The target is a Roadblock/LAMTOR2 domain-containing protein from Myxococcia, possibly a single domain of it.

Target sequence: MSWNPDQPDRRKNRSNVPSEAVKKQLEAIAQDGRLKAALLADEDGLTVVNIESDHDTESFAALAGFLWNTSKEIESVAGLTKIDQLTLTDPEGDTIICRFFELLGQPVVLGVIAADGDDSRRPFTDRAIAGIKRIFAQAQEDAQQGDV

Starting minibinder sequence: MSRKLFAITINDDSEDAAVLARRVAESLDDTILDFLLDAMEPGDTLEITAEYGGREYIIRIRAA

The predicted pose of the binder on its target:
Amino acid sequence: MSWNPDQPDRRKNRSNVPSEAVKKQLEAIAQDGRLKAALLADEDGLTVVNIESDHDTESFAALAGFLWNTSKEIESVAGLTKIDQLTLTDPEGDTIICRFFELLGQPVVLGVIAADGDDSRRPFTDRAIAGIKRIFAQAQEDAQQGDV
Amino acid sequence: MSRKLFAITINDDSEDAAVLARRVAESLDDTILDFLLDAMEPGDTLEITAEYGGREYIIRIRAA
Repeated sequence: MSWNPDQPDRRKNRSNVPSEAVKKQLEAIAQDGRLKAALLADEDGLTVVNIESDHDTESFAALAGFLWNTSKEIESVAGLTKIDQLTLTDPEGDTIICRFFELLGQPVVLGVIAADGDDSRRPFTDRAIAGIKRIFAQAQEDAQQGDV
Repeated sequence: MSRKLFAITINDDSEDAAVLARRVAESLDDTILDFLLDAMEPGDTLEITAEYGGREYIIRIRAA
């Protein structure tokens, strides 16, 4: 029986997801914005990056993906444009805030959980989105400019 | 047998907002309603920030 907790794995897939840098961005925003949870998910509800929290990450990411797809259907039928934020509020508890954007042409969801629903958290989620976009753009540039 | 209902409100009383509220209500087909009923408990509110006709609106869908 063998087990190796320190086995390095420098290469997961060709997308080169910069998960460590994104996680640090999410941790900073969660601290500054007093968020209980934060994650980045794809449109299928699969977690791309998350921070440690008491919340079930898989359930949260799945909910974010469902909300993304529901918003797209409403957008298409109702004639909305530029849905960039969706908030799900439990009157007895927490608020889930989803921000929708694209990374390298792929739709993604930034999901965060806060203790209340009438807080101005948009500056923090704006900062997170801008930082994540910069992190992915830098990672793409590094891959294109090559290793010598 | 009781049925769950969703109330739709907009943060604006304009005629454009009234049109938007009706269009959003009409967009909630059975597939979307089934998902929302599964994801939301009574009293929960889904709030969407979006543009319609070049203006920003806040649309609230509340589970009854």

All structures and binding effects described here are predicted by computation, not measured experimentally.

## Trial 1: binder positions 24, 46 and 51

With phenylalanine in place of Val24, arginine in place of Leu46 and aspartate in place of Glu51, predicted binding is reduced relative to the starting design. The variant cannot be placed reliably on the target. In the starting binder, Val24 on the first helix touches target Ile74. On the second strand, Leu46 lies against target Leu86 and Leu88, while Glu51 hydrogen-bonds to target Thr81 and forms a salt bridge with Lys82. A charge among leucines may be costly, but the edits cannot be separated. The starting design remains the incumbent.

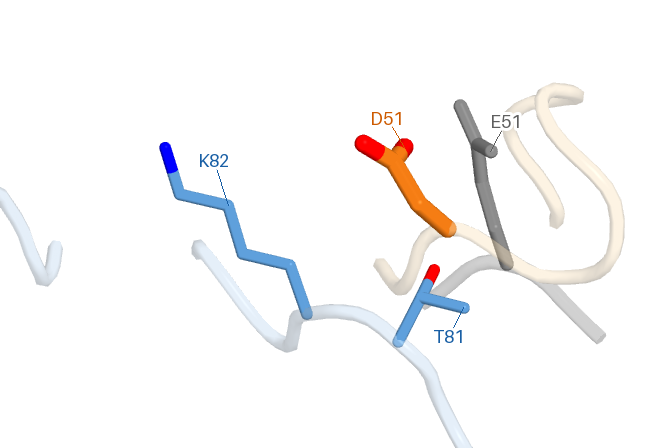
Aspartate in place of binder Glu51 near target Thr81 and Lys82, with the old side chain gray, the new one orange and target residues blue. Here and below, any dashes link polar atoms that lie close in one sampled model; a bond that most other predictions lack is treated as absent in the text.

## Trial 2: binder positions 30, 32 and 33

Serine in place of Asp30, leucine in place of Ile32 and phenylalanine in place of Leu33 together probably improve binding in the model. Asp30 and Leu33 make no lasting contact with the target. Now Ser30, in the loop before the binder's second helix, hydrogen-bonds to target Glu73, as does the backbone of binder residues 31 to 33. Leu32 extends its contacts from target Thr70 and Glu73 to Phe66 and Asn69, Phe33 meets target Ile74, and binder Leu36 reaches target Phe66 and Leu67.

The start of a helix exposes backbone NH groups that suit a carboxylate, and removing the nearby Asp30 charge may let target Glu73 settle there. No edit can be credited alone, and all three enter the incumbent.

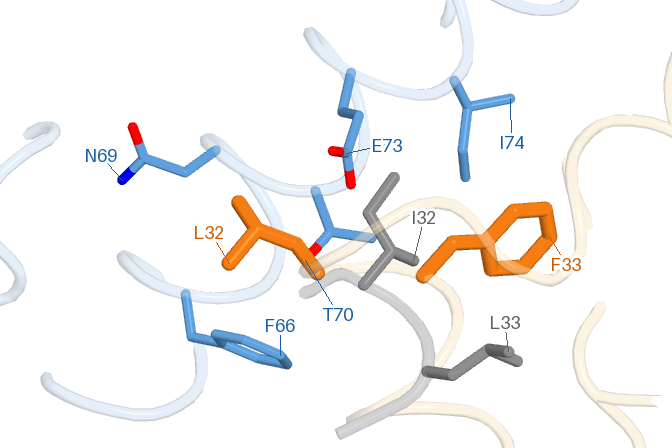
Leucine in place of binder Ile32 and phenylalanine in place of Leu33, with target Phe66, Asn69, Thr70, Glu73 and Ile74.

## Trial 3: binder positions 27, 30 and 52

After glycine in place of Ser27, alanine in place of Ser30 and phenylalanine in place of Tyr52, the predicted interface is much less stable. Gly27, on the first helix, only grazes target Val77, where serine rests against it. Ala30 lacks the hydroxyl that bonds to target Glu73, and binder Thr31 also loses its bond to that residue. Phe52 keeps the tyrosine's contacts with target Gly79 and Leu80, so the loss more plausibly arises around the helices. The incumbent stands.

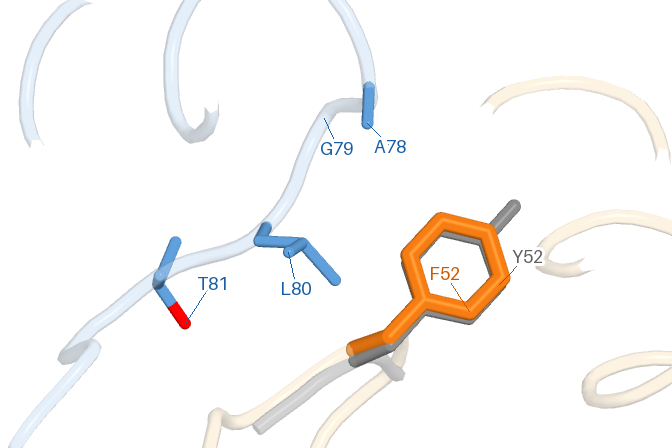
Phenylalanine in place of binder Tyr52, with target Ala78, Gly79, Leu80 and Thr81.

## Trial 4: binder positions 20, 33 and 51

The variant with tyrosine in place of each of Leu20, Phe33 and Glu51 shows far poorer predicted binding. No dependable pose emerges. In the incumbent, Leu20 on the first helix and Phe33 meet target Leu80 and Ile74 respectively, and Glu51 pairs its backbone with target Thr81 and Lys82. Tyrosine adds bulk and a hydroxyl at both nonpolar contacts, but the cause is unresolved. The edits are dropped.

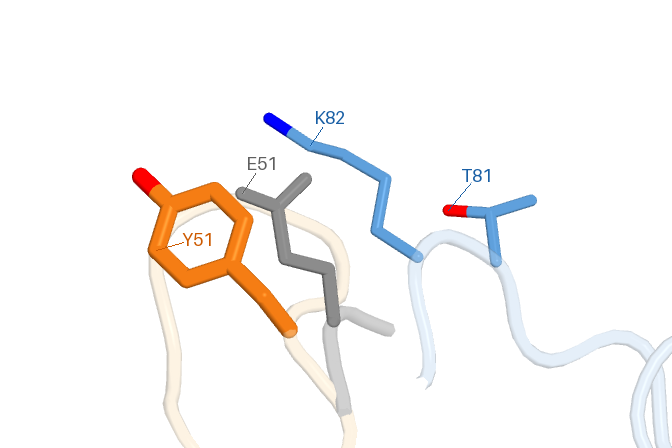
Tyrosine in place of binder Glu51, with target Thr81 and Lys82.

## Trial 5: binder positions 32, 43 and 49

With histidine in place of Leu32, tryptophan in place of Gly43 and arginine in place of Thr49, affinity is estimated to be lower than the incumbent's. His32 keeps none of the leucine's contacts with the target helix, and binder Ser30 and Thr31 let go of target Glu73. On the second strand, Trp43 gains contact with target Leu88. Arg49 preserves backbone pairing with target Asp84 and Gln85 but approaches the like charge of target Arg122. Lost packing and repulsion may both contribute, and nothing is kept.

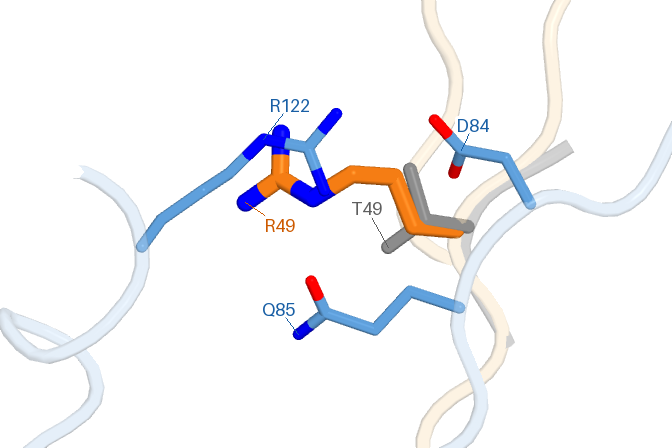
Arginine in place of binder Thr49, with target Asp84, Gln85 and Arg122.

## Trial 6: binder positions 32, 46 and 51

Following arginine in place of both Leu32 and Leu46, and histidine in place of Glu51, predicted binding is greatly reduced. The complex has no trustworthy arrangement from which to read new contacts. Both arginines bring charge to sites where leucine covers nonpolar groups, including target Phe66, Leu86 and Leu88. This is a plausible cost, though the share of His51 is unknown. The incumbent is retained.

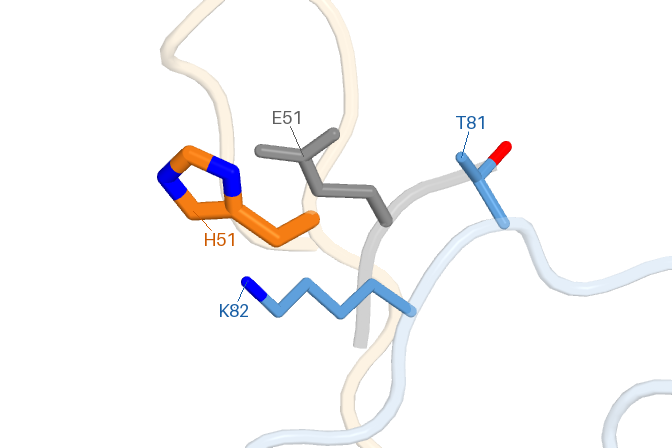
Histidine in place of binder Glu51, with the variant superimposed on the earlier design's pose and target Thr81 and Lys82 drawn.

## Trial 7: binder positions 30, 32 and 33

Aspartate in place of Ser30, proline in place of Leu32 and leucine in place of Phe33 probably impair binding in the model. Leu33 still touches target Ile74 and adds Thr70, but Pro32 contacts only target Glu73, and the hydrogen bonds from binder residues 30 to 33 to that glutamate disappear. Proline has no backbone NH and aspartate restores a negative charge, so either could displace the carboxylate. The variant is set aside.

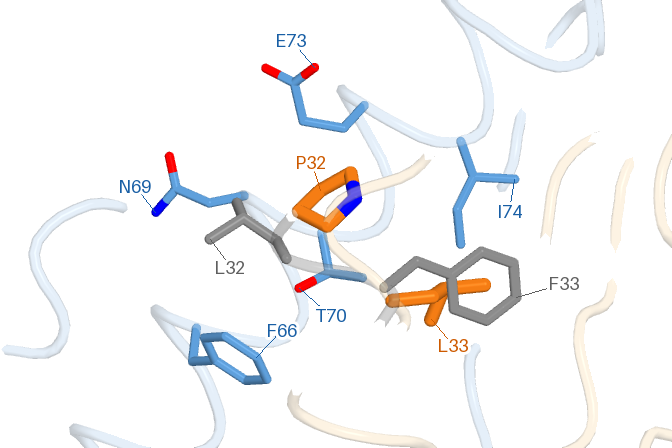
Proline in place of binder Leu32 and leucine in place of Phe33, with target Phe66, Asn69, Thr70, Glu73 and Ile74.

## Trial 8: binder position 33

With tyrosine in place of Phe33, the modelled interface is far less stable. Tyr33 loses the contacts with target Ile74 and Glu73, and binder Ser30 and Thr31 also release Glu73. The binder appears to shift, its Leu32 now meeting target Ile74 and its Ala39 meeting target Phe66. The added hydroxyl presumably fits poorly in this nonpolar site, and could alone account for the outcome of trial 4. Phe33 stays.

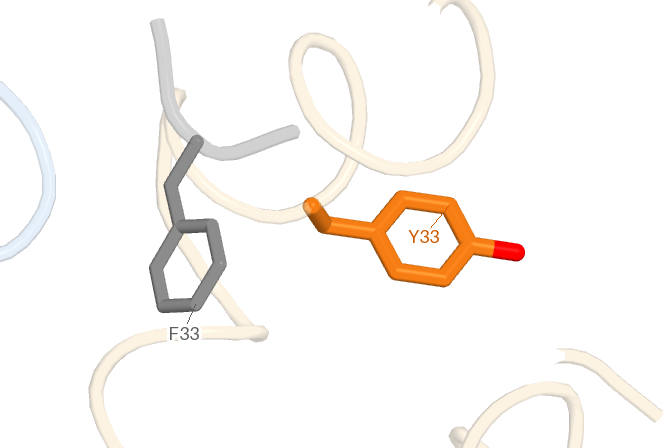
Tyrosine in place of binder Phe33, with the old binder superimposed on the new pose and no target residue near enough to draw.

## Trial 9: binder position 44

The variant with glutamine in place of Asp44 shows better predicted binding. Asp44, near the start of the second strand, lies close to the like charge of target Asp90. Neutral, polar glutamine rests against that residue, which suggests relief of repulsion. Binder Ile59 loses contact with target Leu80, yet the balance is favorable, and Gln44 joins the incumbent.

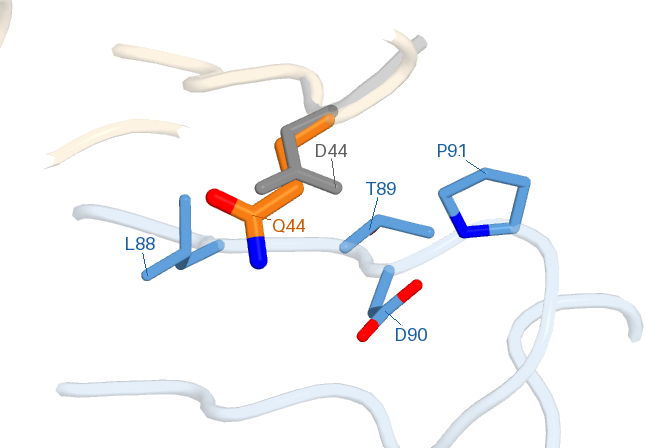
Glutamine in place of binder Asp44, with target Leu88, Thr89, Asp90 and Pro91.

## Trial 10: binder position 35

With tyrosine in place of Phe35, affinity is estimated to be close to the incumbent's. Either ring, on the second helix, lies against target Phe66, so the hydroxyl seems tolerated here. Binder Glu41 comes near the like charge of target Asp90 without evident cost. The edit is not adopted.

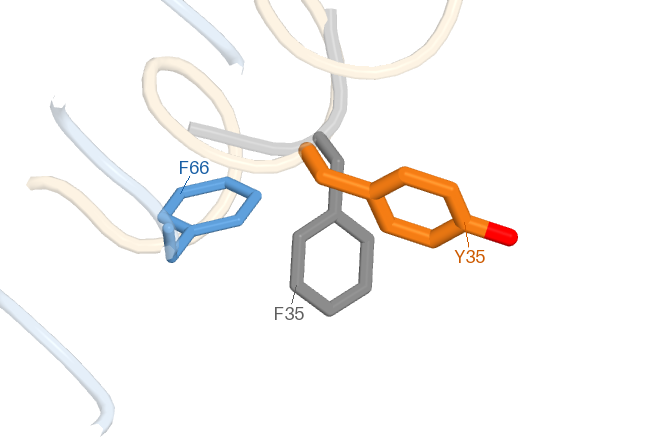
Tyrosine in place of binder Phe35, with target Phe66.

## Trial 11: binder position 31

After proline in place of Thr31, predicted binding is reduced. Proline cannot donate the threonine's backbone hydrogen bond to target Glu73 and only brushes that residue. Binder Glu47 also approaches the like charge of target Asp119, while binder Glu51 gains contact with target Lys82. Either the missing bond or the repulsion may matter in this design. Thr31 stays.

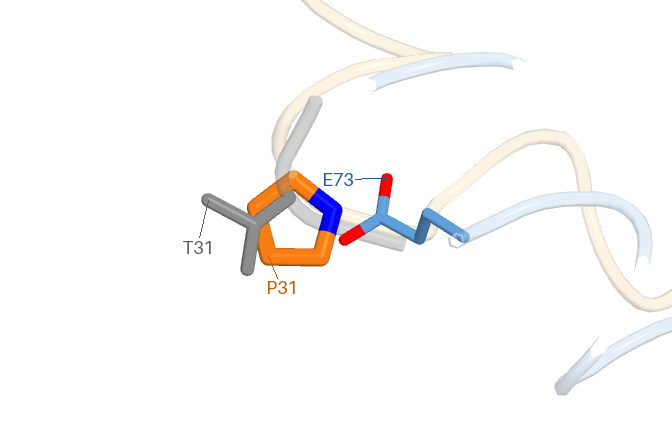
Proline in place of binder Thr31, with target Glu73.

## Trial 12: binder position 59

Valine in place of Ile59 probably makes no difference to modelled binding. Neither side chain, on the third strand, holds a contact with the target at this stage. Binder Ser27 gains a hydrogen bond to the backbone of target Val77, and binder Ile48 reaches target Ile74, with no apparent benefit. The incumbent is unchanged.

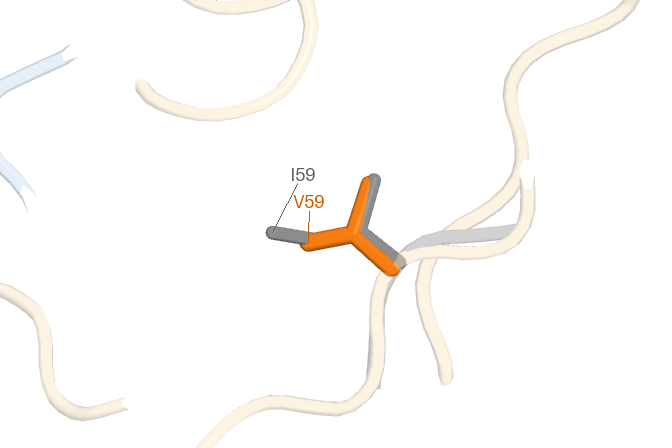
Valine in place of binder Ile59, with no target residue near enough to draw.

## Trial 13: binder position 50

With phenylalanine in place of Ala50, the predicted interface is more stable. Both residues contact target Leu80 and Ile83 from the second strand, but the ring probably fills this nonpolar site more completely than a methyl group. Binder Arg23 also gains a hydrogen bond to the backbone of target Gly79. Phe50 is carried forward.

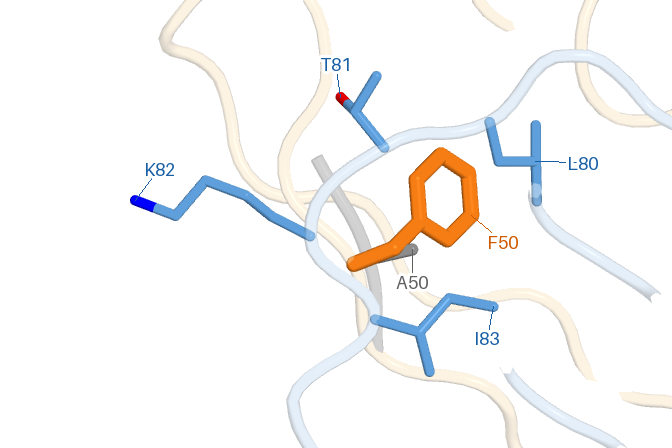
Phenylalanine in place of binder Ala50, with target Leu80, Thr81, Lys82 and Ile83.

## Trial 14: binder positions 35, 44 and 52

The variant with tyrosine in place of Phe35, aspartate in place of Gln44 and phenylalanine in place of Tyr52 shows essentially unchanged predicted binding. Tyr35 keeps target Phe66, and Phe52 adds target Thr81 to its contact with Leu80. Asp44 only skims target Thr89, Asp90 and Pro91, which may explain why its charge carries no clear penalty here. The edits are not kept.

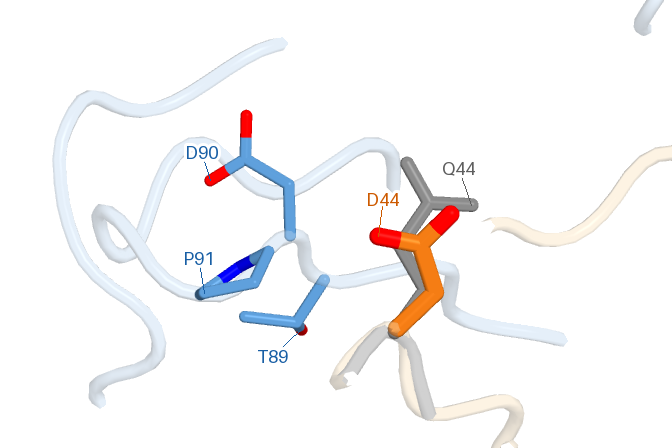
Aspartate in place of binder Gln44, with target Thr89, Asp90 and Pro91.

## Trial 15: binder position 52

With phenylalanine in place of Tyr52, estimated affinity is about that of the incumbent. The ring, at the end of the second strand, stays on target Leu80 and also touches Thr81. The hydroxyl seems dispensable, which supports attributing the loss in trial 3 to the other edits. Tyr52 remains.

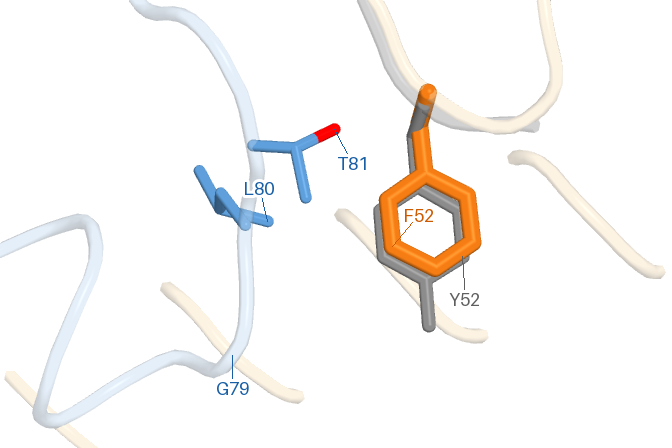
Phenylalanine in place of binder Tyr52, with target Gly79, Leu80 and Thr81.

## Trial 16: binder positions 31, 44 and 52

After proline in place of Thr31, aspartate in place of Gln44 and phenylalanine in place of Tyr52, predicted binding is reduced. Pro31 loses touch with target Glu73, and Asp44 again sits near the charge of target Asp90. Phe52 behaves as it does alone, so the other two edits, singly or together, are the likelier cause. The incumbent stands.

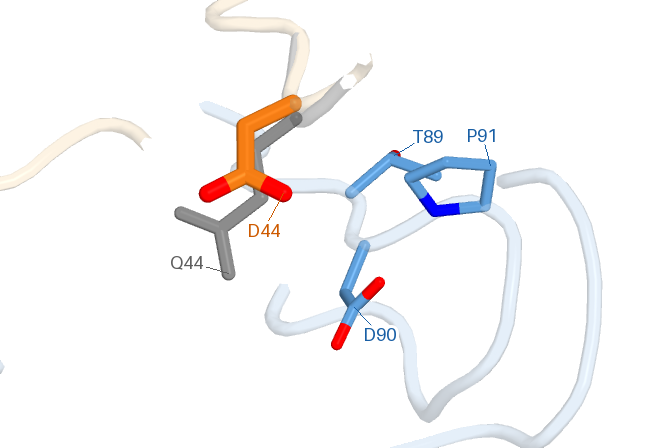
Aspartate in place of binder Gln44, with target Thr89, Asp90 and Pro91.

## Trial 17: binder position 31

Proline in place of Thr31 probably leaves modelled binding unchanged. The backbone bond to target Glu73 is lost, as in trial 11, but the incumbent now carries Phe50. That bond is apparently not essential, and the contacts do not settle why the outcomes differ. The edit is not adopted.

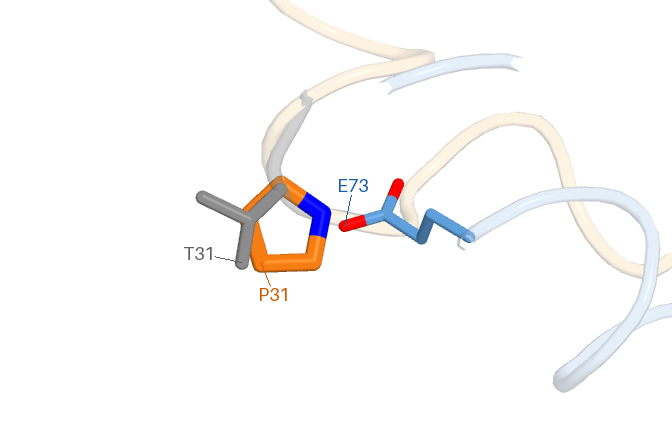
Proline in place of binder Thr31, with target Glu73.

## The final design and what the target favors

The best design is that of trial 13, which differs from the start by Ser30, Leu32, Phe33, Gln44 and Phe50. It is predicted to bind far better than the starting design, and its interface is modelled with confidence.

Final sequence: MSRKLFAITINDDSEDAAVLARRVAESLDSTLFDFLLDAMEPGQTLEITFEYGGREYIIRIRAA

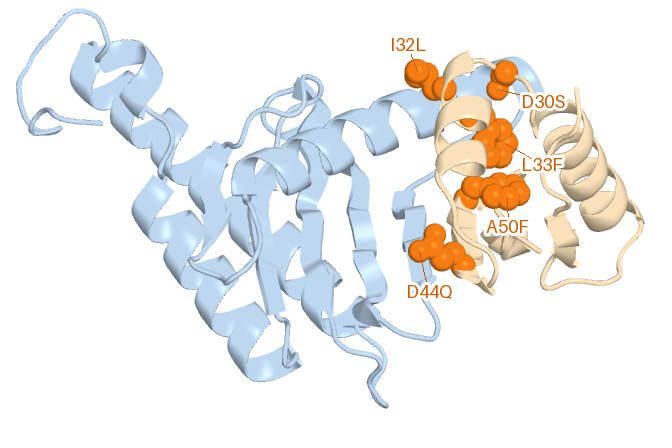
The whole final complex, with the target pale blue, the binder pale orange and side chains that differ from the start as orange spheres.

The predictions favor a binder that engages both a helix and a strand of the target. At the helix, target Glu73 accepts hydrogen bonds from a small, neutral serine at binder position 30 and from the backbone that follows. Nonpolar binder residues Leu32, Phe33, Phe35 and Leu36 cover the surface around target Phe66, Leu67, Thr70 and Ile74.

Along the strand, binder residues 45, 47, 49 and 51 pair their backbone with the target between Lys82 and Thr89, and binder Glu51 adds a salt bridge to Lys82. The intervening binder positions 46, 48 and 50 suit hydrophobic side chains facing target Leu86, Ile83 and Leu80, with phenylalanine preferred to alanine at 50. Neutral glutamine is favored at binder position 44, beside target Asp90. Binder positions 35 and 52 accept either phenylalanine or tyrosine.

The clearest substitution to avoid is tyrosine at binder position 33. Proline at 31 and aspartate at 44 are neutral or unfavorable depending on context. On the weaker evidence of combined edits, the predictions also disfavor glycine at 27, alanine or aspartate at 30, histidine, arginine or proline at 32, and arginine at 46 or 49.